Researcher: The target is an archaeal winged helix-turn-helix transcriptional regulator: MKNELLILKALADETRLKIVELLIEGEKCVCEIFPYIKRTQSTISLQLEVLKKAGILDSKKQGRKVYYFISNNKIYSILELLGIKTDKKNKNNGNNKDYKNKTYKK

The starting minibinder is: MSERNRELLAMLKEAKAELKQDIANGNYDPFRPDIDAIIEYLDDVEAEEGISEEVKAQIREVKALLRQIQ

The predicted pose of the binder on its target:
């Protein structure tokens, strides 16, 4: 139950929710997130750390950039229940090895 | 110095510099909930074992700057 509360608390913010919405399409670096958010790049990095700590996002290095992606498939279901469309675009892979583990339950 | 301390230090120093620039330019973030959650995150990091005093000092400075833009 603690993980669910952490997720809900982290999503209870307009900026963080917008960041998660942007990542529905697939992984993005901070430079790709910044134009849609009215914060400095360093402030966005702090928001991304909040989301990582909650288990919503993870990150990977690819070249000189760090890319963020949704690491918990439960997030797509939560967004849909909130009325946020997640079927608008093709799912991006984002190196989604975790979705093979079948450790999550309904 | 651990990799976590090095990464935190780099991120916090960058955040501090950008926050100072925002304050000087009057570019405040109007979303108070963002700041509260960030402060809570920073409090949790500050309480972790193995976090250096240098990182803790940067955390305190960043928190002070964040409170200025509320």
């Amino acid at each position: 139950m603690k993980n669910e509360l952490l997720i809900l608390k982290a999503l209870a913010d307009e900026t963080r929710l917008k960041i998660v919405e942007l990542l529905i399409e697939g992984e993005k670096c901070v430079c790709e997130i910044f134009p849609y958010i009215k914060r400095t790049q360093s402030t966005i990095s702090l928001q991304l750390e909040v989301l990582k700590k909650a288990g919503i996002l993870d990150s990977k290095k690819q070249g000189r950039k760090v890319y963020y992606f949704i690491s918990n498939n439960k997030i797509y279901s939560i967004l849909e229940l909130l009325g946020i469309k997640t079927d608008k675009k093709n799912k991006n892979n984002g190196n989604n090895k975790d979705y093979k583990n079948k450790t999550y339950k309904k | 110095m651990s990799e976590r301390n090095r990464e935190l230090l780099a991120m916090l120093k960058e955040a501090k510099a950008e926050l100072k620039q925002d304050i000087a330019n009057g570019n405040y973030d109007p979303f108070r909930p963002d700041i509260d959650a960030i402060i809570e995150y920073l409090d949790d990091v500050e309480a972790e074992e193995g976090i250096s005093e240098e990182v803790k000092a940067q955390i305190r400075e960043v928190k002070a700057l964040l409170r200025q833009i509320q």

Modeller: All the structures and changes in binding here come from computation, with none measured.

Researcher: What does D34Y do, in the binder's second helix?

Modeller: It is predicted to weaken binding. D34 rests against D13 in a target loop and makes a backbone hydrogen bond to it, despite their shared negative charge. Tyrosine removes that clash of charges, yet the variant has no reliable pose, so the contacts leave the loss unexplained.

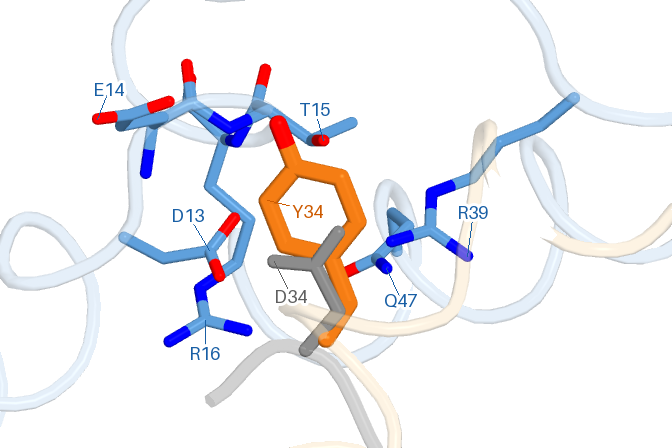
D34Y is overlaid on the earlier pose near target D13, with the old side chain gray, the new one orange and target residues blue. Only one of the repeated predictions is pictured each time, with dashes for its possible hydrogen bonds; some don't hold up in repeat predictions, and the text doesn't count them.

Researcher: What about D34R with Y41H, further along that helix?

Modeller: The pair is expected to hurt. Binder Y41 lies against target E49, V50 and K53 and hydrogen-bonds to E49. Histidine is smaller and might cover less of that helical patch, but the binding arrangement is uncertain and either swap could be responsible.

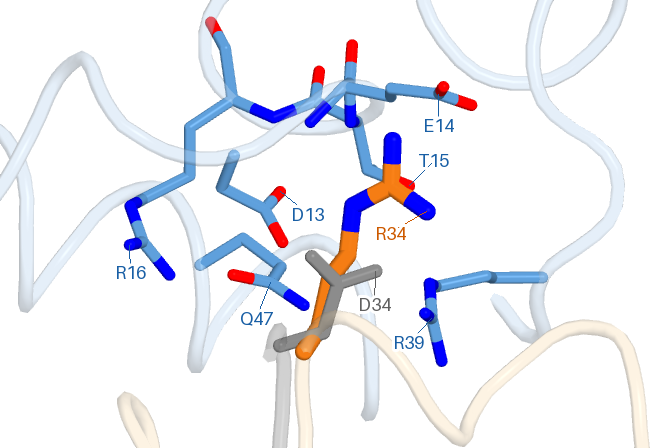
D34R is overlaid on the earlier pose near target D13 and R16.

Researcher: And D34R alone?

Modeller: That too is expected to reduce affinity. A positive charge looks attractive beside target D13, but target R16 and R39 are also nearby and could repel it. This is only an inference, as no dependable pose emerges.

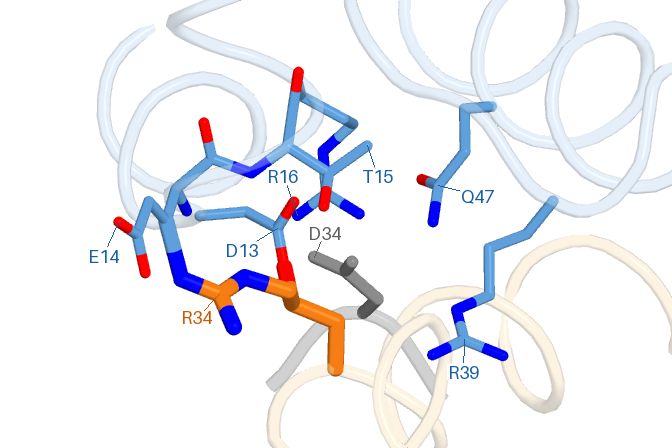
D34R is shown with target D13, R16 and R39.

Researcher: Suppose we combine M11L, in the first helix, with D34N.

Modeller: Predicted binding is essentially unchanged. Binder M11 touches target L46, while leucine also reaches S45 and E49. Asparagine keeps the backbone hydrogen bond to target D13 without the negative charge. These apparent gains bring no clear benefit, so the starting sequence remains the working design.

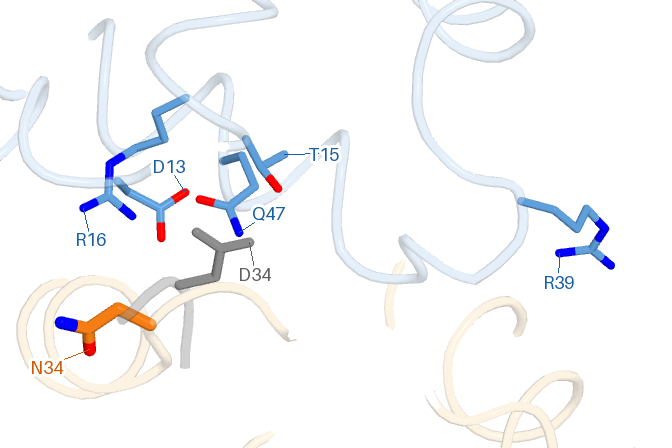
D34N is shown with target D13, T15 and R16.

Researcher: How does D34Y fare alongside A37E?

Modeller: This variant is predicted to destabilize the complex. Binder A37, in the second helix, only grazes target R16 and V50. Glutamate could in principle pair with R16, but no trustworthy pose supports that. D34Y is already unfavorable alone here, so the glutamate's own effect is unclear.

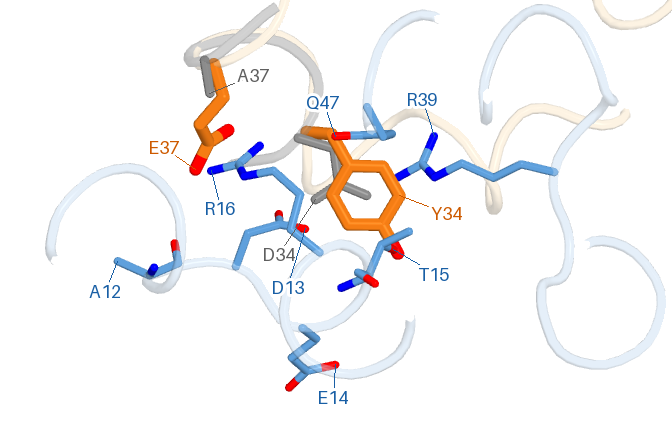
D34Y and A37E are overlaid on the earlier pose near target D13 and R16.

Researcher: What about two aromatics, M11Y and D34W?

Modeller: They are expected to reduce affinity. Large, rigid rings replace the binder side chains that meet target L46 and D13. They may be hard to accommodate, but the binder cannot be placed with confidence, and neither can be singled out.

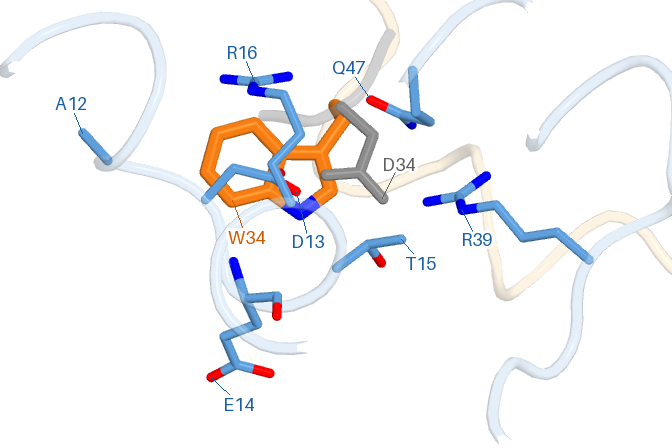
D34W is overlaid on the earlier pose near target D13 and T15.

Researcher: And D29E with D34E, keeping both charges?

Modeller: Binding is predicted to weaken. D29, in the loop before the binder's second helix, forms a salt bridge with target R39. Lengthening both acids could disturb that pairing while leaving a negative charge near target D13, though the pose is too uncertain to tell.

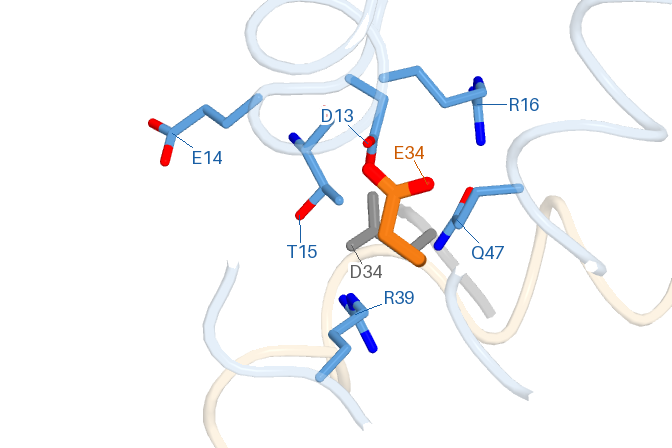
D34E is overlaid on the earlier pose near target D13 and R39.

Researcher: What happens with F31D, in that same loop, plus D34N?

Modeller: Together they are predicted to strengthen binding. Binder F31 leans on target E14, whereas D31 lightly brushes target R39. N34 stays against target D13 without repelling it. Moving negative charge away from D13 and toward R39 plausibly helps, though neither swap is tested alone. Both enter the working design.

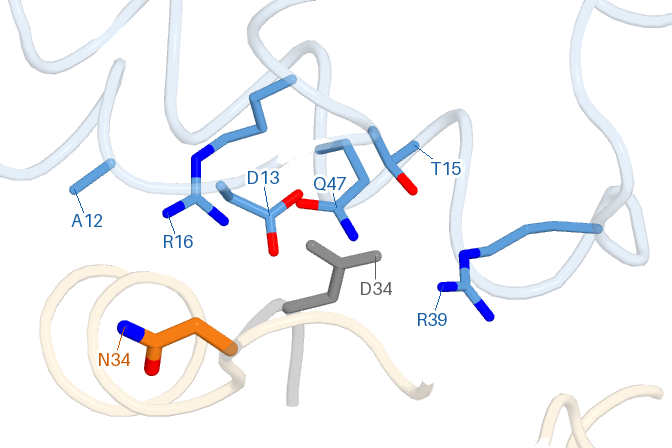
D34N is shown with target D13, R16 and R39.

Researcher: What does Y41R do from there?

Modeller: It is expected to hurt badly, and leaves no reliable pose. Arginine might pair with target E49, but it gives up the ring lying across E49, V50 and K53 and puts positive charge near K53. That patch seems to prefer a broad, uncharged side chain.

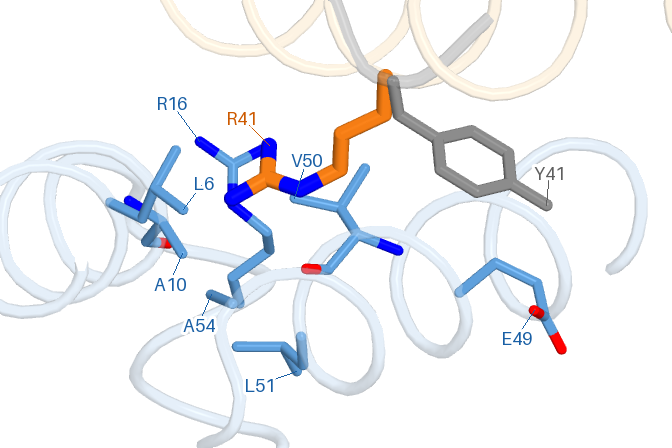
Y41R is overlaid on the earlier pose near target E49 and V50.

Researcher: How about M11R with N34Y?

Modeller: This variant is predicted to stabilize the complex greatly, and becomes the working design. Binder position 11 trades its contact with target L46 for a salt bridge to E49. Position 34 leaves target D13 and nestles against T15, R39, T43 and Q47, with a hydrogen bond to T43 and a backbone hydrogen bond to Q47. Tyrosine suits such a polar surface, offering both a flat ring and a hydroxyl. Since it was unfavorable in the starting sequence, its value probably depends on what occupies binder position 31, position 11 or both.

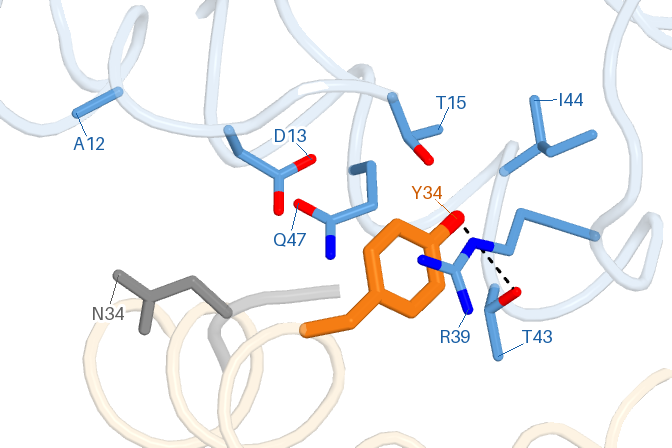
N34Y is shown with target T15, R39, T43 and Q47.

Researcher: And V62N, in the binder's third helix?

Modeller: It is predicted to weaken binding sharply. V62 only skims target L46, so that contact hardly explains why the variant loses its defined pose. A polar asparagine may unsettle the packing between the binder's own helices.

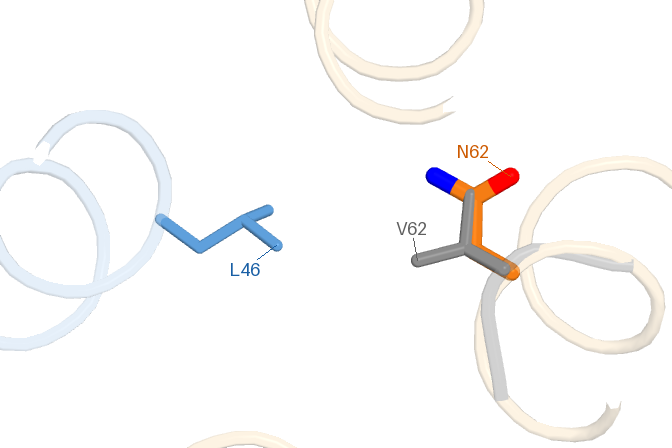
V62N is overlaid on the earlier pose beside target L46.

Researcher: What if position 11 changes again, with R11I?

Modeller: That is expected to enhance affinity, and the working design takes it. Isoleucine gives up the salt bridge but still rests on target E49, while binder E18 gains a hydrogen bond to the backbone of target S42. A compact hydrophobic side chain may seat the first helix better. The salt bridge, at least, appears dispensable.

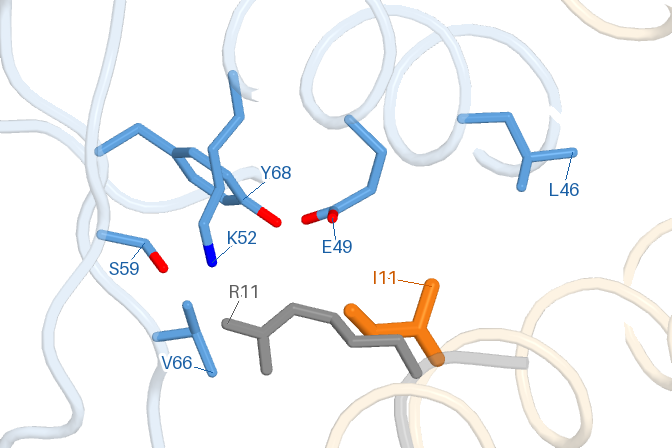
R11I is shown with target L46, E49 and K52.

Researcher: What about I35M and I69A, in the second and third helices?

Modeller: The pair is predicted to destabilize the complex considerably. Both isoleucines make only glancing contact with target T43. M35 keeps that, A69 has no lasting target contact, and binder E18 loses its bond to the target S42 backbone. As with V62, the cost may come from poorer packing within the binder.

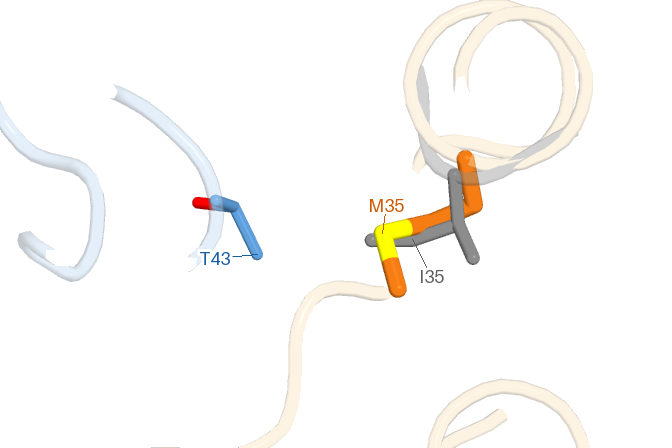
I35M is shown beside target T43.

Researcher: And A15N with I38R?

Modeller: A large drop in affinity is expected. Binder A15, in the first helix, sits against target L46, and I38, in the second, covers T43, L46 and Q47. Larger polar or charged side chains probably suit that leucine poorly, but no convincing pose remains and their effects cannot be separated.

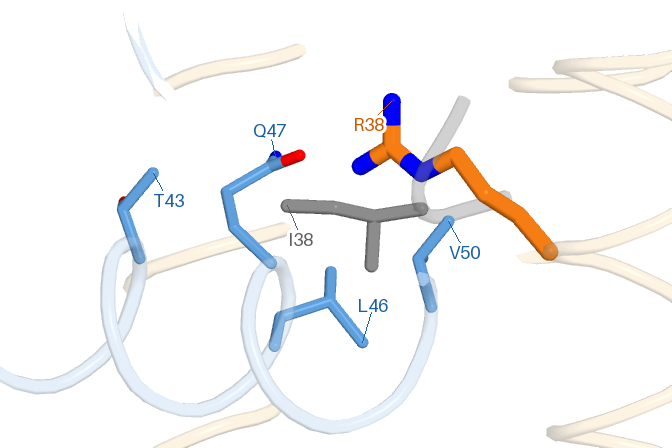
I38R is shown with target T43, L46, Q47 and V50.

Researcher: How do Y34E and E48D fare?

Modeller: They are predicted to weaken binding substantially. Binder E34 hydrogen-bonds to target T15 and forms a salt bridge with R39, but loses the tyrosine's hold on T43 and Q47 and puts negative charge near D13. Binder D31 also loses the salt bridge it has with R39 in the working design. In the loop after the second helix, binder E48 pairs with target K53, which the shorter aspartate apparently cannot reach. Any of these changes could contribute.

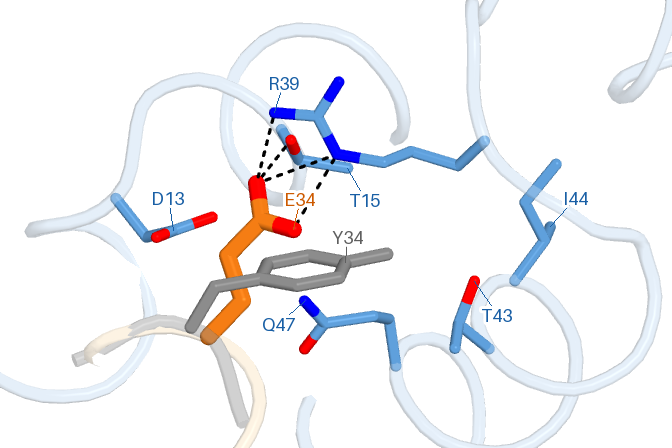
Y34E is shown with target D13, T15, R39 and T43.

Researcher: And D31F with Y34D, restoring both starting residues?

Modeller: That is expected to hurt greatly. Binder F31 makes no persistent target contact, so this position's salt bridge to R39 is gone. D34 merely brushes target D13 and R16 in place of the tyrosine's broad contact. The binder shifts, and its Y41 regains a hydrogen bond to target E49, which evidently does not compensate.

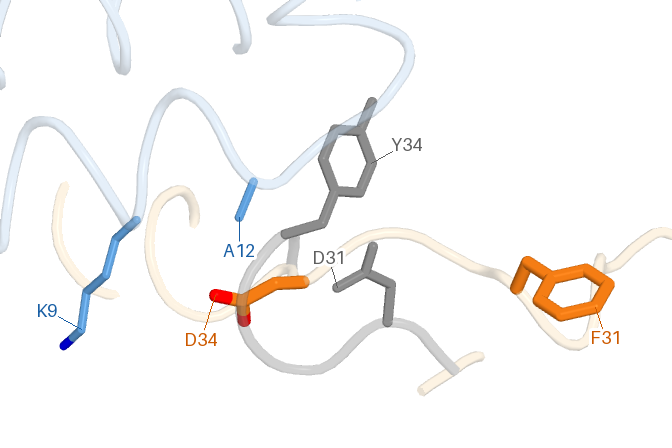
Y34D and D31F are shown near target K9 and A12, with the old binder overlaid on the new pose.

Researcher: Which design comes out best?

Modeller: The one carrying M11I, F31D and D34Y, which has a confidently modelled interface and is predicted to bind far more strongly than the start: MSERNRELLAILKEAKAELKQDIANGNYDPDRPYIDAIIEYLDDVEAEEGISEEVKAQIREVKALLRQIQ

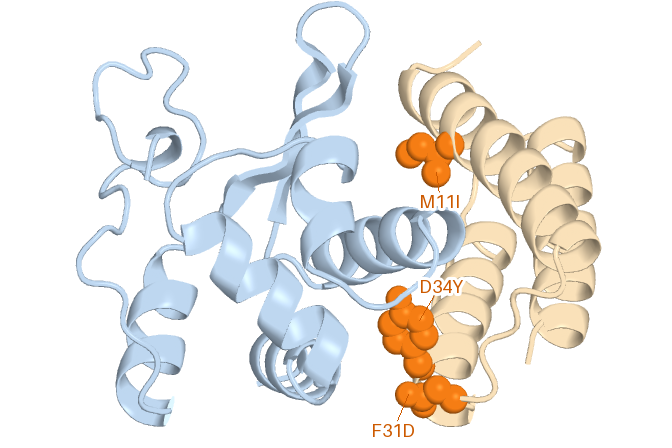
The whole final complex shows the target in pale blue, the binder in pale orange and the side chains that differ from the start as orange spheres.

Researcher: So what does this target want from a binder?

Modeller: The predictions favor nonpolar and aromatic contact along the target helix running from S42 to K53. That means a small A15 and a hydrophobic I38 against target L46, isoleucine at 11 against E49, and the Y41 ring across E49, V50 and K53. At binder position 34 they favor a tyrosine that reaches target T43 and Q47, though only in company with the swaps at 31 and 11.

Around that center, the favored design uses acids: binder D29 and D31 pair with target R39, E7 with K52, and E48 with K53, while E18 and D22 hydrogen-bond to S42. Several of these are never varied, so their individual worth is unknown.

The predictions argue against charged residues at binder position 34, arginine at 41, and polar replacements made together at 15 and 38. They also favor preserving V62 and the I35 and I69 pair, which scarcely meet the target but may hold the binder in shape.